Student: Which surface does this nanobody cover on its target, an HTH araC/xylS-type domain-containing protein from Anaeromicropila herbilytica?
Target: MIEGIAVNYYERIQKSIDFMEDNLENDIKVEAIAKEAFISASSFYRIFFSITGYQAKEYLINRRISRASKDLKEEQSKVME
Starting binder: QVQLQESGGGLVQAGGSLRLSCAASGSDIDRYDMGWYRQAPGKEREFVAGINVIGRTKYADSVKGRFTISRDNDTVYLQMNSLKPEDTAVYYCAAGRVILALLRGAYPYWGQGTQVTVSS

This is the structural model for those sequences.
């Protein structure tokens, strides 16, 4: 377990991402997202960015837009069929 | 549960161009960081280019300015210009969910690879 600490942070950030995915349609605060990772809100911004290369807010915006685009495509497909 | 299929490899003269494609299928592929790696004979697999879920890109120093990675939902492209003989390698597409490991190769999903051969 040479990288146990680093693996633990990756798993924690993955939990925060899963939480965001489960709540894309809900109003969620960064404090709740950080809590899912067991990371303080003040530390969460730096740790999330260092692991992912983007901010949690950027992830949420991108995922909400992507989900909305996919839903529109499926509705258009139903109408055309 | 992600499947990756590369295409677009081949033989090209030095100075030429190729465009590689990686068709990805599986659950919510737009949630994945994706990248290209390459392996020349007798060498270790090395990072070439990556694009994360928000579209931010990274490149190996050896390809900056010549290669461009882009994505269109479930397909990732690698435009390779000004090709050199040292670019000869098998090119692999890789995908990983939410873990940014572009420089470490820590992706759980890999394609079968496509051969790129650059002759002088």
């Amino acid at each position: 377990m040479i990288e146990g600490i680093a693996v633990n942070y990756y798993e924690r950030i993955q939990k925060s991402i899963d939480f965001m995915e489960d709540n894309l349609e809900n109003d969620i605060k960064v404090e709740a997202i950080a809590k899912e990772a067991f990371i303080s809100a003040s530390s969460f911004y730096r740790i999330f960015f260092s692991i992912t290369g983007y901010q949690a807010k950027e992830y949420l915006i991108n995922r909400r837009i992507s989900r909305a685009s996919k839903d529109l495509k499926e509705e258009q497909s139903k109408v055309m069929e | 549960q992600v499947q990756l299929q590369e295409s677009g490899g081949g033989l090209v003269q030095a100075g030429g161009s190729l465009r590689l494609s990686c068709a990805a299928s599986g659950s919510d592929i737009d949630r994945y960081d994706m990248g290209w790696y390459r392996q020349a004979p007798g060498k270790e697999r090395e990072f070439v280019a990556g694009i994360n879920v928000i579209g931010r890109t990274k490149y190996a120093d050896s390809v900056k300015g010549r290669f461009t990675i882009s994505r269109d939902n479930d397909t990732v492209y690698l435009q390779m210009n000004s090709l050199k003989p040292e670019d000869t390698a098998v090119y692999y597409c890789a995908a990983g969910r939410v873990i940014l490991a572009l420089l470490r190769g820590a992706y759980p999903y890999w394609g079968q690879g496509t051969q790129v051969t650059v002759s002088s």

Tutor: A mostly helical face, with the target's Ile17, Tyr54 and Tyr59 lying between acidic Asp18 and Glu21 and basic Arg63. Every structure and outcome here is computed, not measured. Numbering runs sequentially along each chain, without an antibody scheme. Substitutions are always in the binder, and each mutant is built on and compared with the best design so far.

Student: Before I order p.Val98Pro + p.Ile99Val + p.Leu102Pro, does it hurt binding?

Tutor: No, it is predicted to be essentially neutral, so we keep the starting design. In CDR3, Pro98 gives up the packing on the target's Ile17, while Val99 gains packing on Ile13, Gln14 and Ile51. These may cancel out. Position 102 has no steady contact either way.

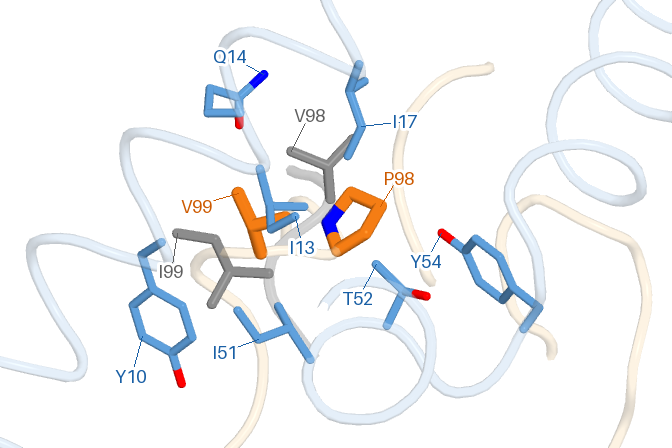
Close-up of p.Ile99Val and p.Val98Pro near the target's Gln14 and Ile17, with old side chains gray, new ones orange and target residues blue. Throughout, dashed lines are the polar contacts of just the one model drawn; some don't hold up in repeat predictions, and the text doesn't count them.

Student: Would p.Asn52Asp hold the target more firmly?

Tutor: Yes, more firmly in the prediction, making it the best design so far. This CDR2 residue still rests on the target's Tyr54 and adds a hydrogen bond, which a carboxylate accepts well. The pose also shifts: the binder's Asp28 and Asp30 form salt bridges with the target's Arg67, though Asp30 loses its bond to Ser66. The benefit may therefore extend beyond position 52.

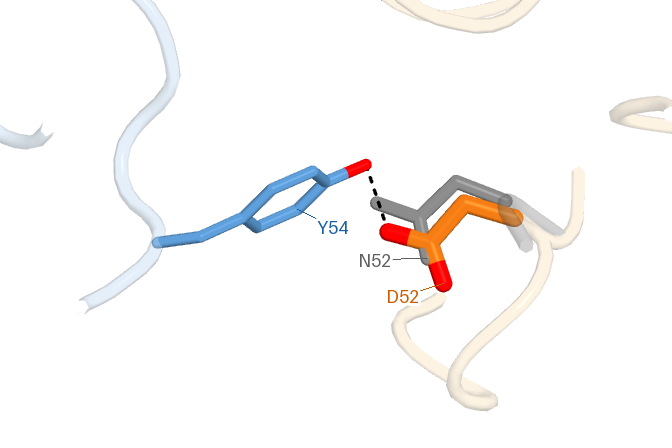
p.Asn52Asp beside the target's Tyr54, with the old binder laid onto the new pose.

Student: Consider p.Ile99Arg + p.Leu103Phe + p.Arg104Lys. Does it raise, lower or preserve binding?

Tutor: It lowers predicted binding. In CDR3, Ile99 lies against the target's Ile13, Gln14, Ile17 and Thr52, whereas arginine only grazes Ile51. Phe103 picks up the target's Tyr10 as Lys104 lets go of it. A charge probably suits that largely nonpolar patch poorly, though the substitutions aren't separated.

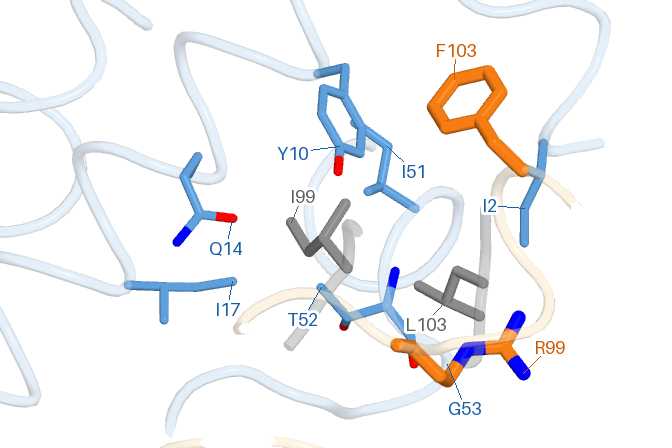
p.Ile99Arg and p.Leu103Phe near the target's Tyr10, Ile17 and Ile51.

Student: Is p.Asp30Trp + p.Arg31His + p.Arg97Thr expected to enhance or reduce affinity?

Tutor: It is expected to reduce it sharply. CDR1's Asp30 pairs with the target's Arg63 and Arg67, its neighbor Arg31 with Asp18 and Asp22, and CDR3's Arg97 with Asp18. Removing all three charges plausibly costs too much, but the mutant has no reliable pose from which to read new contacts.

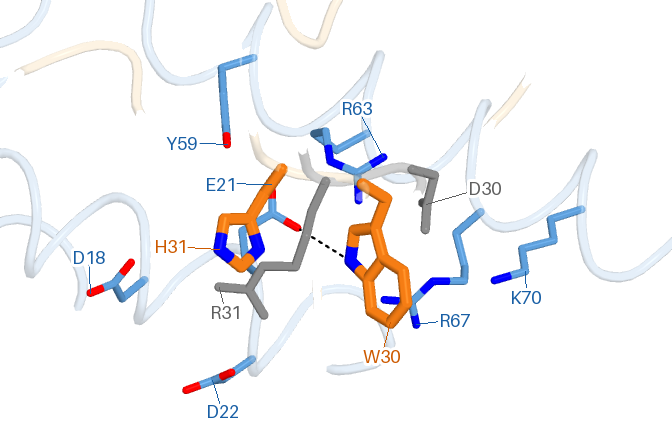
p.Asp30Trp and p.Arg31His with the target's Asp18, Asp22, Arg63 and Arg67.

Student: Would p.Ile54Leu lose grip?

Tutor: No, its modelled grip tightens, and it becomes the best design so far. In CDR2, leucine keeps isoleucine's packing on the target's Tyr54, Tyr59 and Asn62 and also reaches Arg63. Branching farther from the backbone seems to fit better here. The binder's Ile99 also gains a backbone hydrogen bond to the target's Gln14.

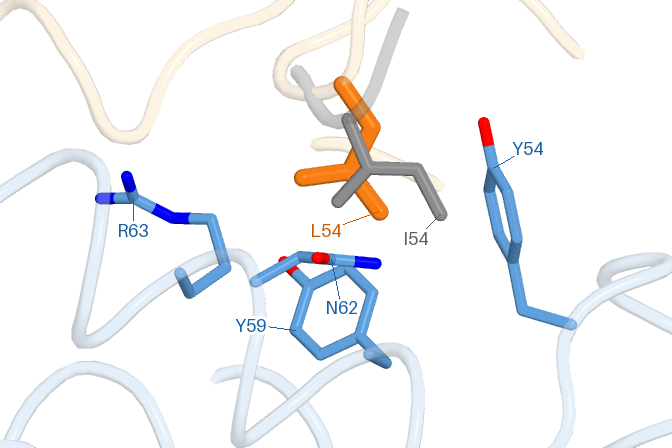
p.Ile54Leu among the target's Tyr54, Tyr59, Asn62 and Arg63.

Student: Which way does binding move with p.Arg31Trp + p.Val98Ile + p.Leu100Ala?

Tutor: Steeply downward, as computed. Trp31 still touches the target's Glu21 but cannot form arginine's salt bridges with Asp18 and Asp22. In CDR3, Ile98 settles on the target's Ile17, but Ala100 loses a backbone hydrogen bond to Gln14. The binder's Asp28 also parts from Arg67. The lost polar contacts probably outweigh the added packing.

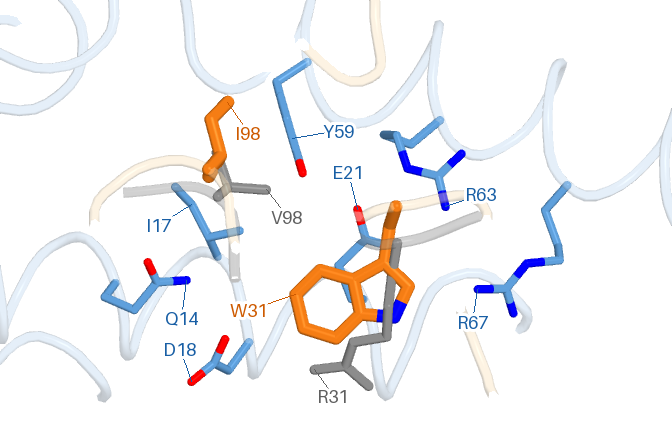
p.Arg31Trp and p.Val98Ile near the target's Ile17, Asp18 and Glu21.

Student: Would ordering p.Asp28Ile + p.Asp30Glu + p.Arg104Lys cost me binding?

Tutor: Yes, predicted binding suffers badly. In CDR1, Ile28 loses the salt bridge to the target's Arg67. The longer Glu30 keeps its bridge to Arg67 but not to Arg63, and leaves Lys70. Lys104 still lies against Tyr10, so the thinner network of charge pairs is the likelier cause.

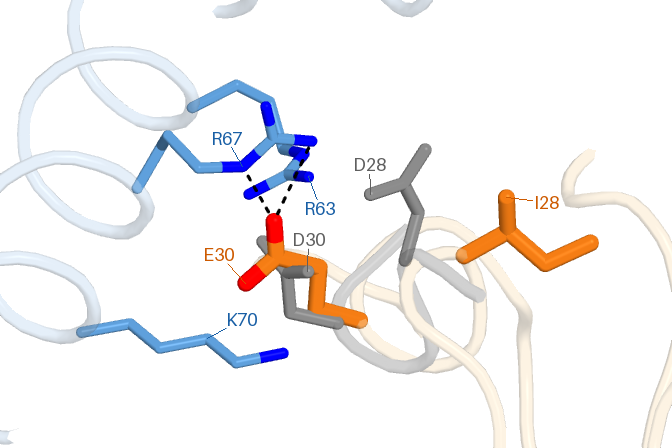
p.Asp30Glu and p.Asp28Ile facing the target's Arg63, Arg67 and Lys70.

Student: With p.Asp30Arg + p.Arg56Lys + p.Leu103Ile, would the binder hold on more firmly?

Tutor: No, far less firmly in the model. Arg30 brings positive charge to a basic patch, trading both salt bridges for a hydrogen bond to the target's Ser66. In CDR2, Lys56 loses arginine's bond to the target's Thr52 backbone and its packing on Tyr54. New contacts, Ile103 with the target's Tyr10 and framework Asp74 with Lys70, apparently cannot compensate.

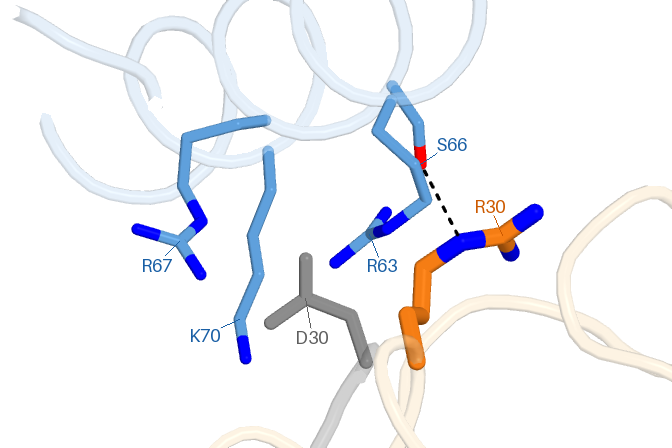
p.Asp30Arg beside the target's Arg63, Ser66, Arg67 and Lys70.

Student: Does p.Asp30Ser raise, lower or preserve binding?

Tutor: It lowers computed binding. Serine makes a backbone hydrogen bond with the target's Arg63, but both salt bridges disappear, as does the bond from the binder's Ile99 to Gln14. Framework Asn73 gains contacts with the target's Ser66 and Lys70. This single substitution suggests that polarity cannot replace negative charge here.

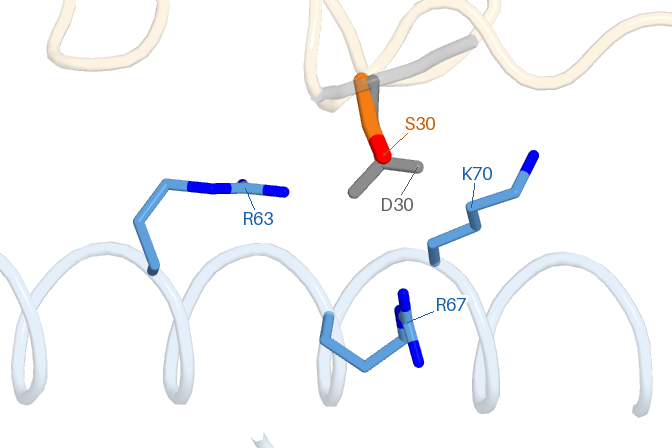
p.Asp30Ser near the target's Arg63, Arg67 and Lys70.

Student: Should p.Asp28Ile + p.Arg31Val + p.Leu100Pro enhance or reduce affinity?

Tutor: A large reduction is expected. It removes the CDR1 charges that pair with the target's Arg67, Asp18 and Asp22, and proline may distort the CDR3 backbone where it bonds to Gln14. With no trustworthy pose for the mutant, those explanations remain tentative.

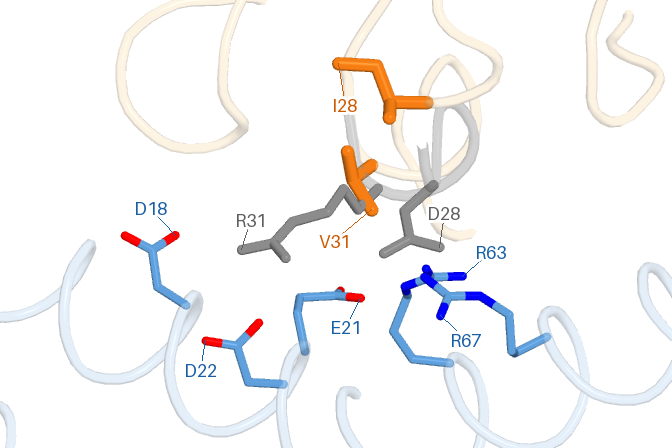
p.Arg31Val and p.Asp28Ile with the target's Asp18, Asp22 and Arg67.

Student: If p.Val98Pro + p.Ile99Val + p.Tyr107Phe were made, would it lose grip?

Tutor: No, its predicted grip tightens greatly, giving the new best design so far. Where Val98 only brushes the target, Pro98 sits on Ile17 and Glu21 and makes a backbone hydrogen bond to Gln14. Val99 moves toward the target's Thr52, Tyr54 and Tyr59, keeping Ile17, while the binder's Leu100 takes over Tyr10 and Ile13. Position 107, also in CDR3, has no steady contact before or after.

The loop seems better seated. Yet the same changes at 98 and 99 are neutral alongside p.Leu102Pro in the starting design, so context appears to matter, and no single substitution earns the credit.

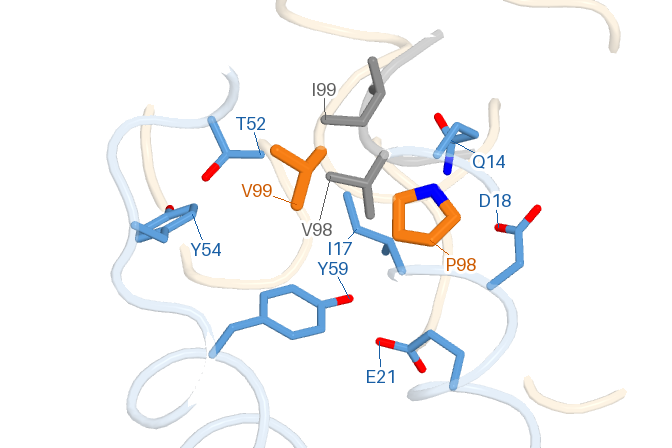
p.Ile99Val and p.Val98Pro near the target's Gln14, Ile17 and Tyr59, with the old binder laid onto the new pose.

Student: In which direction does p.Asp30Ala move binding?

Tutor: Downward, by prediction. Alanine merely grazes the target's Arg63, losing both salt bridges and the packing on Arg67 and Lys70. The binder's Asp28 and Arg31 lose packing too. As with serine, the missing carboxylate is the likely reason.

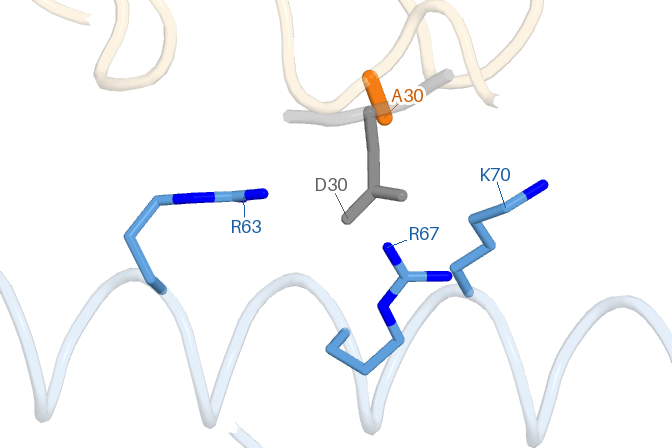
p.Asp30Ala opposite the target's Arg63, Arg67 and Lys70.

Student: Before p.Arg31Ile goes on my order sheet, does it hurt binding?

Tutor: Yes, modelled binding suffers. Arg31 lies along the target's Glu21 and pairs with Asp22; isoleucine does neither, and only skims Arg63 and Arg67. The binder's Asp28 also switches from Arg67 to Lys70. A long, positive side chain seems to help position CDR1.

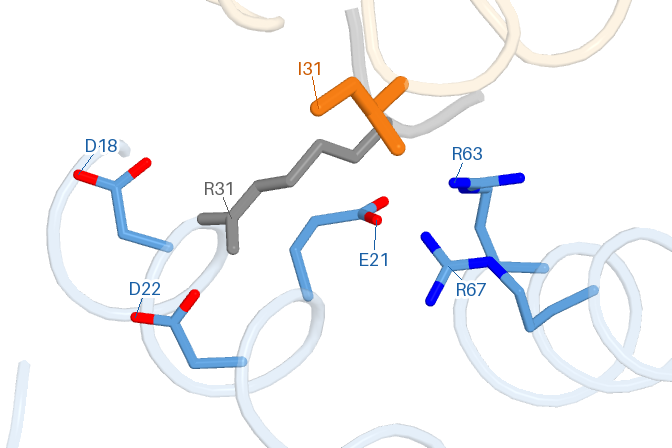
p.Arg31Ile near the target's Glu21, Asp22, Arg63 and Arg67.

Student: Would choosing p.Leu100Ile give a firmer hold?

Tutor: No, the computed hold is about the same, so leucine stays. Isoleucine keeps the target's Tyr10, Gln14 and Ile17 but loses Ile13 and Ile51, and the binder's Leu103 leaves Thr52. The remaining nonpolar packing appears sufficient.

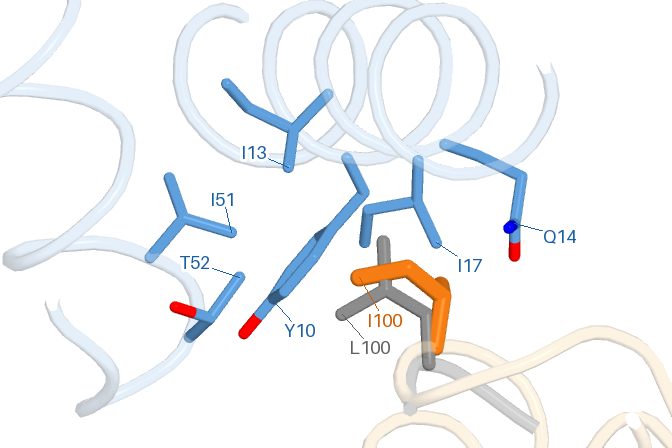
p.Leu100Ile among the target's Tyr10, Ile13, Gln14, Ile17 and Ile51.

Student: Consider p.Arg97Ala + p.Leu100Ile + p.Ala101Ser. Is binding raised, lowered or preserved?

Tutor: It is predicted to be preserved, and the best design so far stands. In CDR3, Ala97 still touches the target's Gln14 but loses the salt bridge to Asp18. Ile100 retains only Gln14 and Ile17, Ser101 loses a faint touch on Gln14, and the binder's Leu103 moves from Thr52 to Tyr10. That salt bridge looks dispensable in this setting.

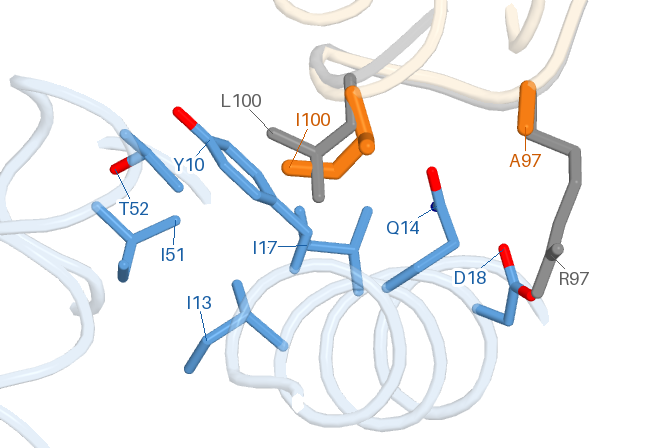
p.Leu100Ile and p.Arg97Ala near the target's Gln14, Ile17 and Asp18.

Student: Is p.Leu54Ile + p.Pro98Lys + p.Val99Arg likely to be affinity-enhancing or affinity-reducing?

Tutor: It is expected to be strongly reducing, with no dependable pose. It reverses the favorable change at 54 and puts long, charged side chains where Pro98 and Val99 cover the target's Ile17 and nearby residues. Burying those charges would probably be costly, but their individual effects are unknown.

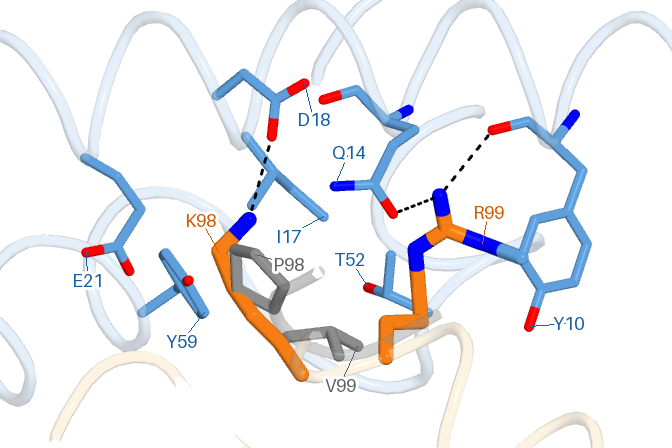
p.Val99Arg and p.Pro98Lys near the target's Ile17, Glu21 and Tyr59.

Student: Would p.Asp28Thr + p.Asp52Asn + p.Ala106Glu loosen the grip?

Tutor: Yes, the modelled grip loosens greatly. Thr28 exchanges the salt bridge to the target's Arg67 for packing on Lys70, and Asn52 loses the hydrogen bond to Tyr54. The binder's Arg56 also loses its bond to Thr52, and Val99 leaves Ile17. Position 106 in CDR3 has no steady contact either way, so the lost aspartates are the main suspects.

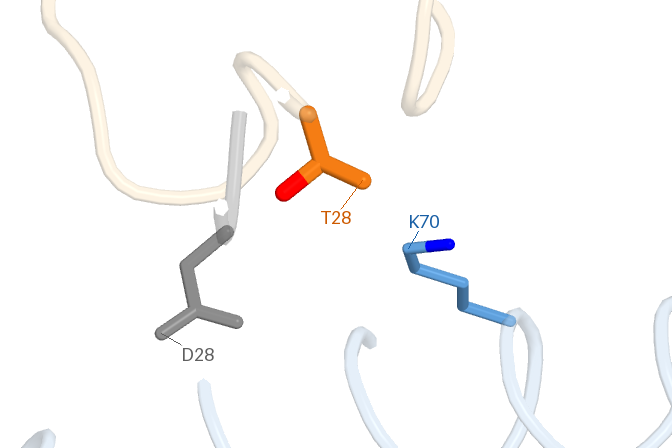
p.Asp28Thr beside the target's Lys70, with the old binder laid onto the new pose.

Student: And for p.Ala106Glu alone, which way does binding go?

Tutor: Neither way, as predicted, so it is not carried forward. Neither alanine nor glutamate engages the target steadily, which supports attributing the previous loss to positions 28 and 52.

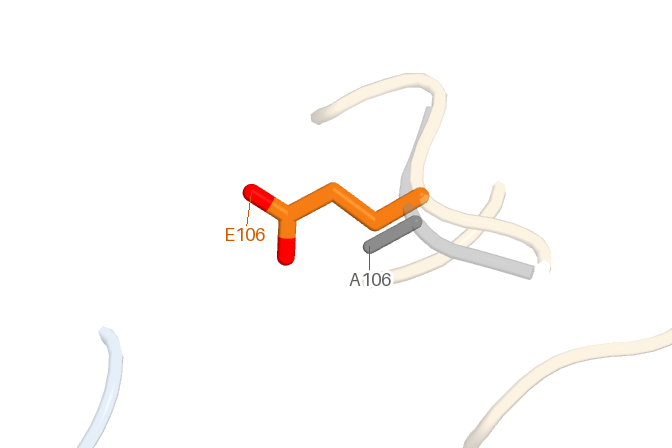
p.Ala106Glu, with no target residue close enough to be drawn.

Student: Which design is best overall?

Tutor: The one carrying p.Asn52Asp + p.Ile54Leu + p.Val98Pro + p.Ile99Val + p.Tyr107Phe. It is predicted to bind far better than the start, with a confidently modelled interface.
Final binder: QVQLQESGGGLVQAGGSLRLSCAASGSDIDRYDMGWYRQAPGKEREFVAGIDVLGRTKYADSVKGRFTISRDNDTVYLQMNSLKPEDTAVYYCAAGRPVLALLRGAFPYWGQGTQVTVSS

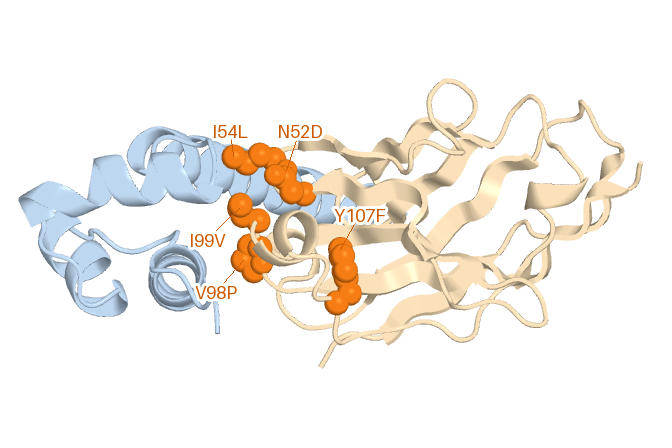
The whole final complex, target pale blue and binder pale orange, with side chains that differ from the start as orange spheres.

Student: So what does this target want from a binder?

Tutor: The predictions favor matched charges in CDR1: aspartate at 30 for the target's Arg63 and Arg67, arginine at 31 for Glu21 and Asp22, and probably aspartate at 28, which is never changed alone. In CDR2, they favor aspartate at 52 bonding to the target's Tyr54, and leucine at 54 against Tyr54, Tyr59 and Arg63. In CDR3, they favor nonpolar side chains around the target's Ile17: proline at 98 with valine at 99, and leucine or isoleucine at 100.

Positions 97, 101 and 106 appear more tolerant. The predictions argue against removing or reversing the CDR1 charges and, on the evidence of combined substitutions only, against long, positively charged side chains at 98 and 99.